The binder covers a mostly helical patch on a DUF4160 domain-containing protein from Treponema. Leucine, alanine and isoleucine side chains lie along one target helix among lysine, arginine and glutamate residues, with a short strand and nearby loops forming the rim. The binder is a 75-residue helical minibinder that lays its second and third helices over this surface.

Target sequence: MPSISRFFGIVIYMYPDDHNPPHFHALCDDRSCIVDINKAKAKGDLTKREKKLVEAWAEIHRNELLNNWDLMMRENRVNDIEPLK

Starting binder: QEEEEDDDDEDLEIILRILARAADSMSASQLRSLLRFMEDVFDEFFRENDRRARETEAAREIREFIERLERRIAQ

Predicted complex (target, then binder):
């Protein structure tokens, strides 16, 4: 399972053979969220701060994330995206 | 008590510091996306037209950050 980015203890993943709408997963330890790419909204058990960081990052990189969604569905691969620093 | 408000303020300060540093290397397009995100954050957390809510330290910090983004976009 390829990671797209890592920042502040959060790892960003996208899975093959997934369903619309376009989304990715953000994991921190045992906790995770699903993030809708077009809405930049996280649902899951990351903390409020972690969710806001991921949502901000998703908003900044929406086009790259949508391109990765298409690439994952077609070719089972992703490009890395710049982390929050 | 005030635990919820204190936690929100601390989280906000951390988030704004991180986004300010990330913004140093953003393109104009990315800055516009961040600006839209911050405007939504302001509306979401401070939706009420209550003068007290808009005068909180948190509201001031978000407004100042938005103004900095606007200046950078305008060059």
């Amino acid at each position: 399972m390829p990671s797209i980015s890592r920042f502040f203890g959060i790892v960003i993943y996208m899975y093959p053979d997934d369903h619309n709408p376009p989304h990715f997963h953000a994991l921190c330890d045992d906790r995770s969220c699903i993030v809708d790419i077009n809405k930049a909204k996280a649902k899951g058990d990351l903390t409020k701060r972690e969710k806001k960081l991921v949502e901000a990052w998703a908003e900044i990189h929406r086009n790259e994330l949508l391109n990765n969604w298409d690439l994952m569905m077609r070719e089972n691969r992703v490009n890395d995206i710049e982390p929050l620093k | 008590q005030e635990e919820e408000e204190d936690d929100d303020d601390e989280d906000l300060e951390i988030i704004l510091r991180i986004l300010a540093r990330a913004a140093d290397s953003m393109s104009a397009s990315q800055l516009r996306s961040l600006l839209r995100f911050m405007e939504d954050v302001f509306d979401e957390f401070f939706r009420e037209n209550d003068r007290r809510a808009r005068e909180t330290e948190a509201a001031r910090e978000i407004r100042e950050f938005i103004e900095r983004l606007e200046r950078r976009i305008a060059q």

Every structure and every verdict on binding here comes from computation, with no experimental measurement behind it. All mutations are in the binder, and each candidate is compared with the incumbent, the best design up to that point.

## Candidate 1: I18F + F37R

Binder Ile18 rests against target Phe8, Leu53 and Leu84, while Phe37 lies across target Glu55, Ala56 and Glu59. The candidate ranks far worse and yields no reliable bound arrangement. Phenylalanine may crowd the first site, or arginine may be a poor substitute for a flat ring at the second, despite the nearby acids.

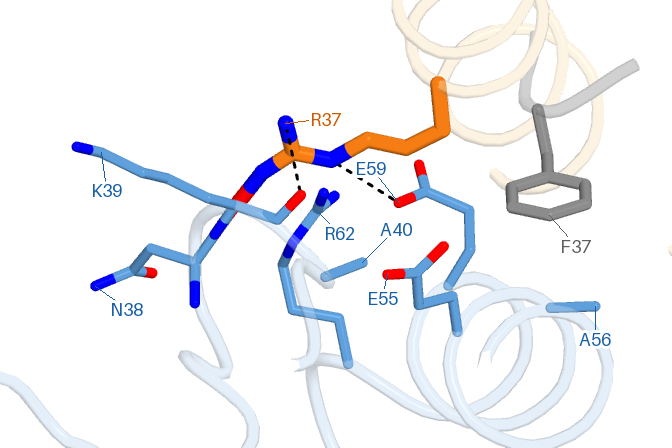
F37R near target Glu55, Ala56 and Glu59, with the old side chain in gray, the new one in orange and target residues in blue. In every panel, a dashed line is a polar contact in that particular model; the discussion ignores those that don't recur across predictions.

## Candidate 2: I15M + L19A + Q30F

Binder Ile15 touches target Arg49, Lys52 and Leu53, Leu19 meets target Ala56, and Gln30 leans on target Ile60. Predicted affinity falls steeply, and the binder cannot be placed with confidence. Trimming Leu19 to alanine plausibly leaves a hydrophobic gap, though either other mutation could contribute.

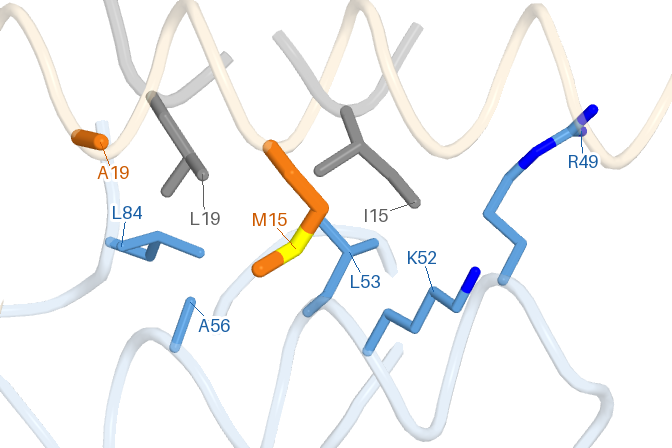
I15M + L19A beside target Arg49, Lys52, Leu53 and Ala56.

## Candidate 3: I14Q + I18Y + A22E

Binder Ile14 lies along target Arg49, Ile18 sits by target Phe8, Leu53 and Leu84, and Ala22 only grazes that last leucine. The calculation strongly disfavors the set and finds no dependable docking. Each mutation brings a polar group to a nonpolar contact, where shedding water would probably be costly.

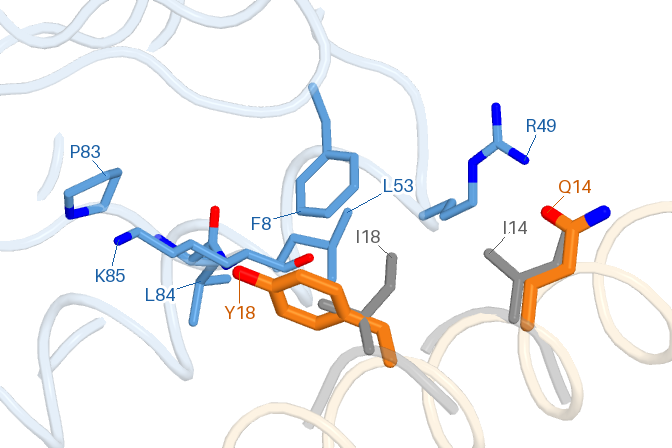
I18Y and I14Q, laid onto the earlier design's pose, near target Phe8, Arg49, Leu53 and Leu84.

## Candidate 4: D8A + R21E + S33E

Binder Asp8 forms a salt bridge with target Lys48, Arg21 brushes target Lys85, and Ser33 sits against target Glu59. These mutations are predicted to impair binding severely, leaving the placement uncertain. Alanine cannot keep the salt bridge, and Glu33 would put one acid beside another, so electrostatics is a reasonable suspect.

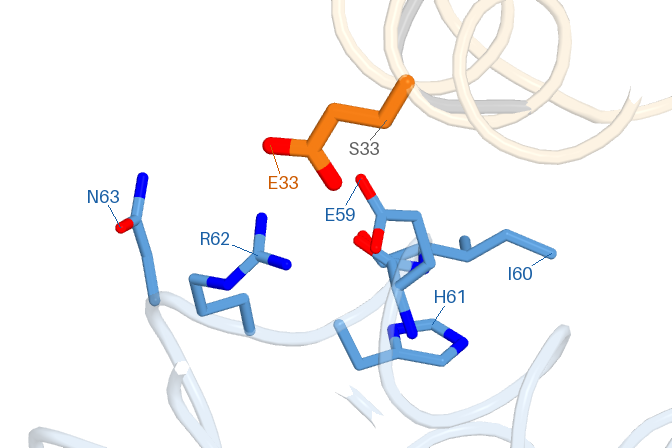
S33E, laid onto the earlier design's pose, near target Glu59, Ile60 and Arg62.

## Candidate 5: M26L + L34K

Binder Met26, in a loop, and Leu34, on the third helix, both contact target Ile60. The pair is computed to be highly unfavorable, and no trustworthy complex emerges. A charged lysine seems ill suited to covering an isoleucine, although the milder M26L is not tested alone.

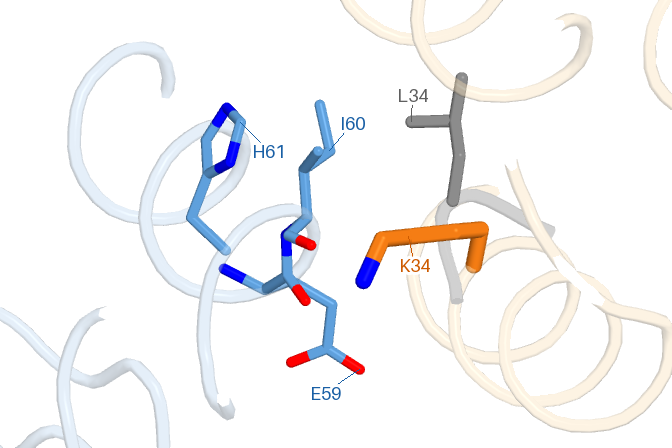
L34K beside target Glu59, Ile60 and His61.

## Candidate 6: Q30E + E44H

Binder Gln30 touches target Ile60, and Glu44 pairs with target Lys41 and Lys52. This candidate ranks far below the incumbent, with no well-defined binding mode. Histidine gives up the negative charge those lysines complement, while Glu30 adds a charge beside a hydrophobic side chain. Either could account for the drop.

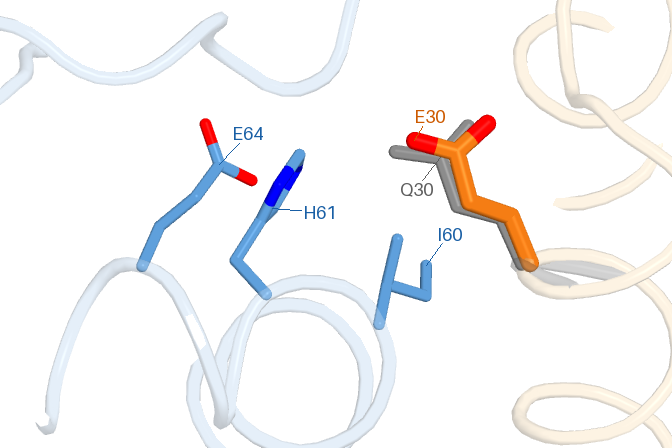
Q30E, laid onto the earlier design's pose, near target Ile60, His61 and Glu64.

## Candidate 7: L34P + E44D

Binder Leu34 covers target Ile60, and Glu44 reaches target Lys41 and Lys52. Predicted affinity falls sharply.

The binder shifts on the target. Pro34 only skims target Glu59, and the shorter Asp44 keeps target Lys52 but loses Lys41. Binder Ser33 gains a hydrogen bond to target Glu59, but Ile14 and Ile15 leave target Arg49, and Ile18 leaves target Phe8. Proline lacks the backbone NH that a helix needs, so a distorted third helix may explain these distant losses.

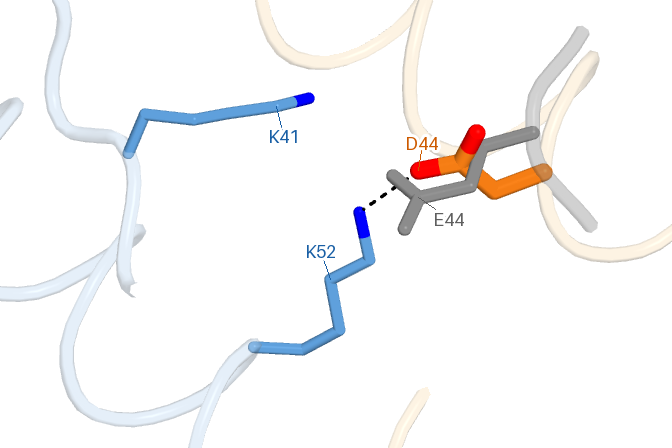
E44D with target Lys41 and Lys52, the old binder laid onto the new pose.

## Candidate 8: D11E + I18M + S33G

Binder Asp11 lies against target Arg49, Ile18 against target Phe8, Leu53 and Leu84, and Ser33 against target Glu59. The combination is heavily disfavored by the calculation, and its position on the target is unresolved. Glycine can loosen a helix, but with no contacts to inspect, no single mutation can be blamed.

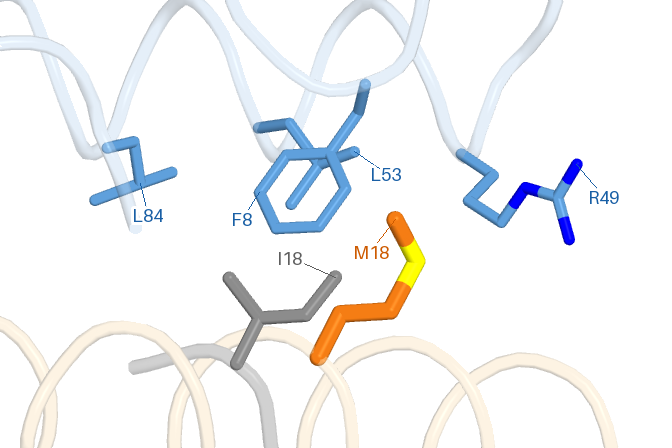
I18M among target Phe8, Arg49, Leu53 and Leu84.

## Candidate 9: L19F + L34I

Binder Leu19 contacts target Ala56, and Leu34 contacts target Ile60. The result ranks much worse, again without a credible bound structure. Both replacements are hydrophobic, which suggests that shape matters here: phenylalanine is bulkier than leucine, and isoleucine branches closer to the backbone.

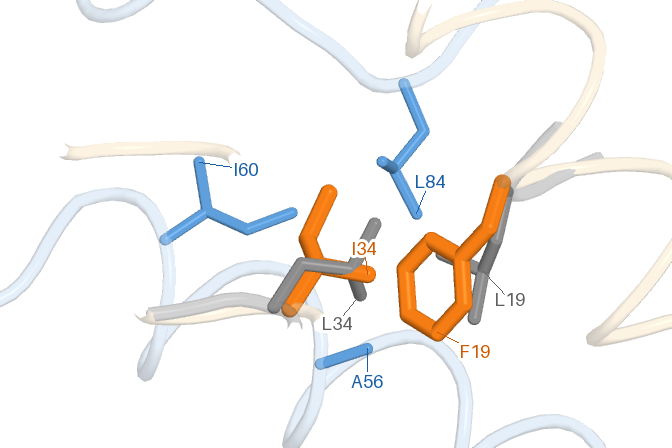
L19F + L34I, laid onto the earlier design's pose, near target Ala56, Ile60 and Leu84.

## Candidate 10: D11E + D40R

Binder Asp11 touches target Arg49 without a salt bridge, and Asp40 has no lasting contact with the target. Predicted affinity rises, and this candidate becomes the incumbent.

The longer Glu11 keeps its contact and now forms a salt bridge with target Arg49. Arg40 hydrogen-bonds to the backbone of target Lys39 and Ala40 and pairs with target Glu59. These gains apparently outweigh its closeness to the positive target Arg62 and the loss of binder Ile15's contact with target Leu53. Both mutations add plausible interactions, so they share the credit.

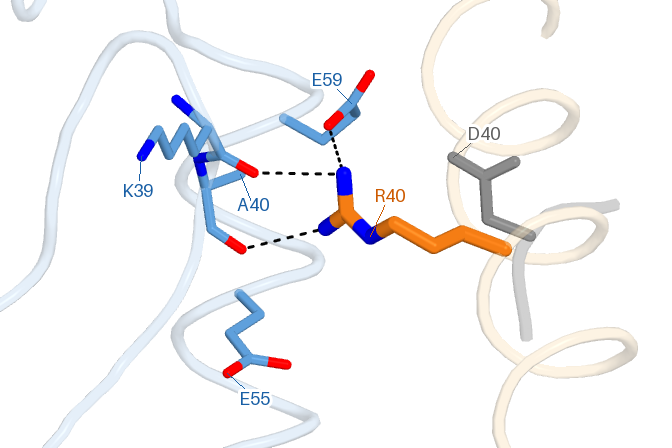
D40R with target Lys39, Ala40, Glu55 and Glu59.

## Candidate 11: I14V + E44M

Binder Ile14 rests on target Arg49, and Glu44 bridges target Lys41 and Lys52. The change is computed to be very unfavorable.

Val14 still touches the arginine, but Met44 makes no stable contact. The lost salt bridges are the likelier cause, consistent with the poor showing of the candidates carrying histidine or aspartate at this position.

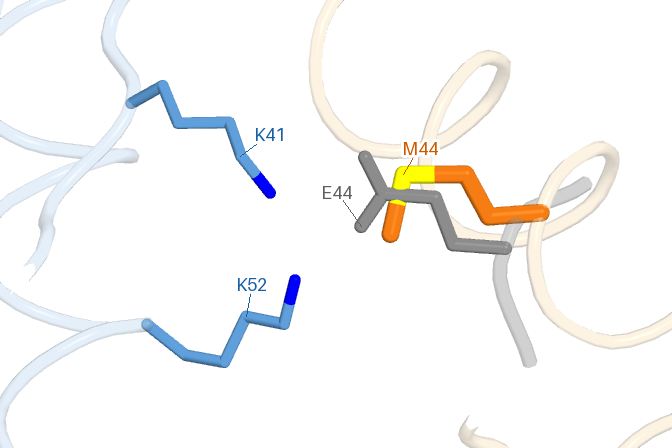
E44M near target Lys41 and Lys52.

## Candidate 12: F37M + R40K

Binder Phe37 spans target Glu55, Ala56 and Glu59. Arg40 engages target Glu59 and the backbone of target Lys39 and Ala40, with target Arg62 close by. The calculation disfavors this pair by a wide margin.

Met37 touches the same residues as the ring did, but Lys40 holds no partner, and binder Glu44 loses target Lys52. Positive charge alone seems insufficient at position 40, perhaps because arginine's broad guanidinium group can bond in several directions at once.

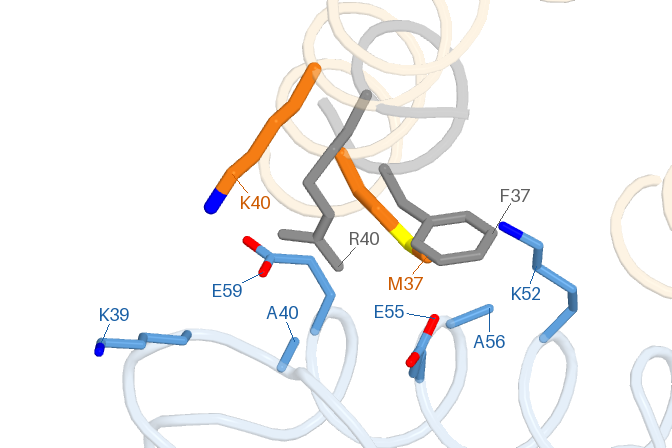
F37M + R40K near target Lys39, Ala40, Glu55, Ala56 and Glu59.

## Candidate 13: L12H + R21H + S33G

In the incumbent, binder Leu12 and Arg21 have no persistent target contacts, while Ser33 touches target Glu59. Predicted affinity is essentially unchanged, so the incumbent stays.

His12 remains free, His21 meets target Lys85, and Gly33 lightly brushes target Glu59 and Ile60. Binder Arg40 also gains contact with target Ala40 and a salt bridge to target Glu55. Small gains and losses may cancel, and the extra contacts bring no better ranking.

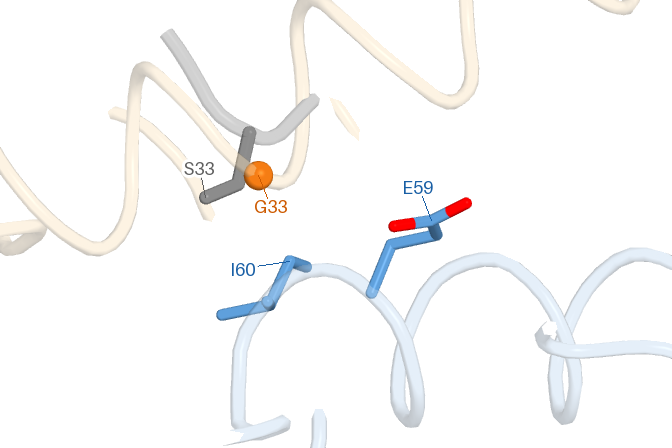
S33G beside target Glu59 and Ile60.

## Candidate 14: F37L + R40K + V41L

Binder Phe37 covers target Glu55, Ala56 and Glu59, Arg40 links target Glu59 with the Lys39 and Ala40 backbone, and Val41 just reaches target Lys52. Together the mutations are predicted to impair binding greatly.

Leu37 retains only target Ala56, Leu41 has no regular contact, and Lys40 ends up near the like-charged target Lys41. Binder Glu44 loses its salt bridges too. As in candidate 12, replacing Phe37 and Arg40 together seems to unsettle this stretch of the interface, though their effects cannot be separated.

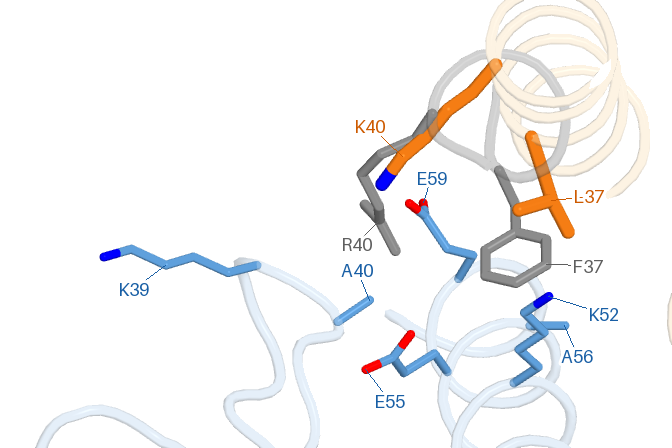
F37L + R40K near target Lys39, Ala40, Lys52, Glu55, Ala56 and Glu59.

## Candidate 15: L12H + I18M + D50G

Binder Ile18 now contacts target Phe8 and Leu53, whereas Leu12 and the loop residue Asp50 make no consistent target contact. This candidate ranks better and takes over as incumbent.

Met18 keeps the same partners, His12 and Gly50 stay off the interface, and binder Leu19 gains target Leu53. Flexible methionine may let the helix settle more closely, or glycine may ease the loop. I18M also appears in the much worse candidate 8, so any benefit may depend on the surrounding sequence.

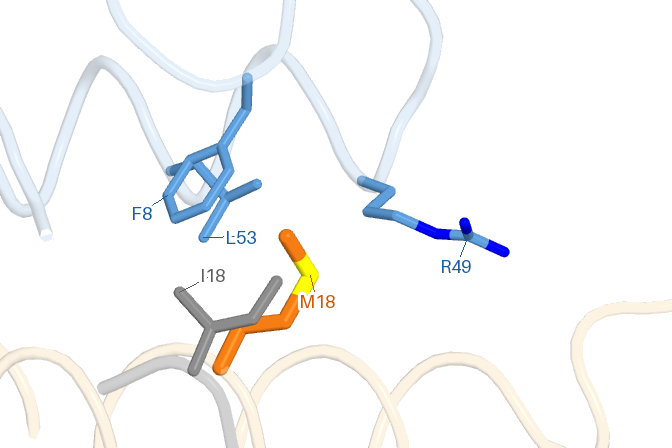
I18M with target Phe8, Arg49 and Leu53.

## Candidate 16: V41F + F42R

Binder Val41 makes only glancing contact with target Lys52, and Phe42 has no steady partner on the target. The calculation favors the pair, and both mutations are carried forward.

Phe41 lies against target Lys52, and binder Phe37 now reaches that lysine too. Arg42 stays clear of the target. Aromatic rings suit lysine's long hydrocarbon stem, which makes V41F the more obvious explanation, although an indirect effect of F42R remains possible.

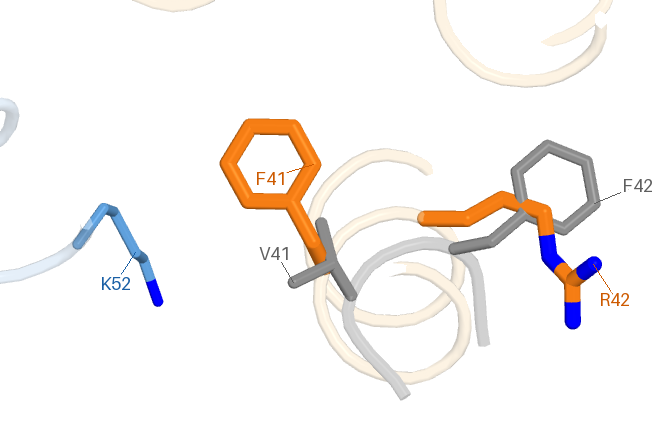
V41F + F42R with target Lys52.

## Candidate 17: R52Q + F65L + I66M

Binder Arg52, Phe65 and Ile66 belong to the fourth and fifth helices, and none keeps contact with the target. The candidate ranks about level with the incumbent, which is retained.

The replacements also stay off the interface, which probably explains the small effect. Binder Leu34 picks up contact with target Ile60, without a clear predicted benefit.

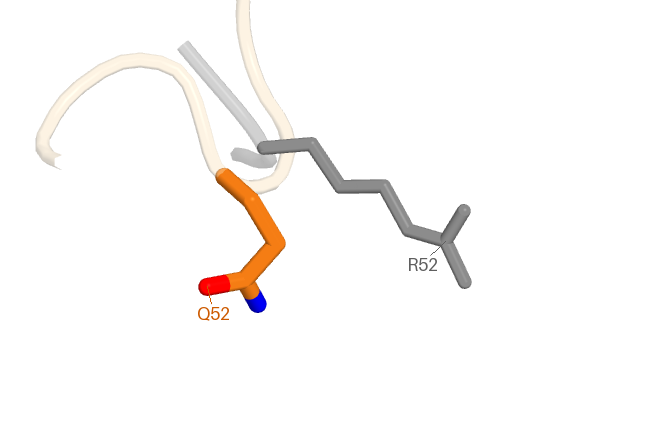
R52Q, with no target residue close enough to be drawn.

## Candidate 18: A22I + F37W

Binder Ala22 now sits against target Leu84, and Phe37 contacts target Lys52, Glu55, Ala56 and Glu59. Predicted affinity falls a long way.

Both larger side chains keep their partners, but the neighbors suffer. Binder Leu19 loses target Leu53, Ser33 loses target Ile60, and Arg36 loses a salt bridge to target Glu59. The added bulk at one or both sites probably props the helices away from the surface.

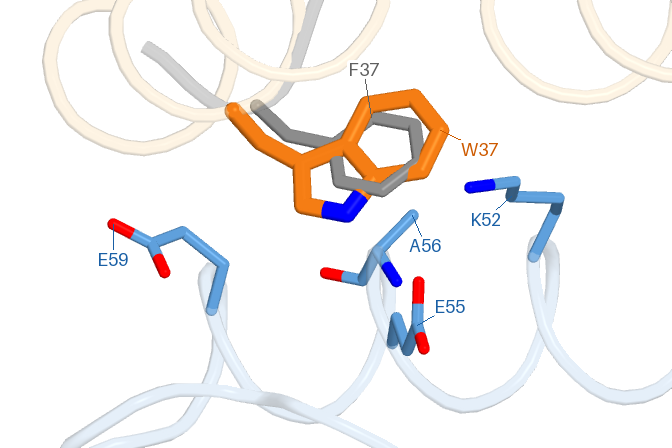
F37W against target Lys52, Glu55, Ala56 and Glu59.

## What the predictions favor

The best design overall is candidate 16, which carries D11E + L12H + I18M + D40R + V41F + F42R + D50G. It ranks far better than the starting binder, and its interface is predicted with confidence.

Final binder: QEEEEDDDDEEHEIILRMLARAADSMSASQLRSLLRFMERFRDEFFRENGRRARETEAAREIREFIERLERRIAQ

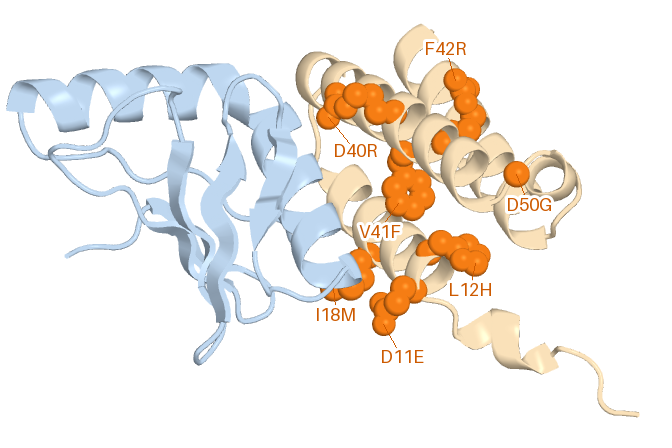
The whole final complex, with the target in pale blue, the binder in pale orange and side chains that differ from the start as orange spheres.

The predictions favor a closely fitted nonpolar center. On the binder's second helix, Ile14 and Ile15 cover target Arg49, Met18 meets target Phe8 and Leu53, Leu19 meets target Leu53 and Ala56, and a small Ala22 faces target Leu84. Binder Met26, Gln30 and Ser33 surround target Ile60. Phenylalanines at binder positions 37 and 41 lie against target Lys52, with Phe37 extending over target Glu55, Ala56 and Glu59.

Around that center, the calculation prefers long, complementary charged side chains: binder Glu11 for target Arg49, Glu44 for target Lys41 and Lys52, and Arg36 and Arg40 for target Glu59.

Since every candidate combines mutations, the cautions are inferences. The predictions argue against polar groups at the hydrophobic contacts, aromatic rings at binder positions 18 and 19, and added bulk at 22 and 37 together. They also argue against lysine at 40 and against giving up Leu34, Phe37 or Glu44, since every candidate that replaces one of those three ranks far worse.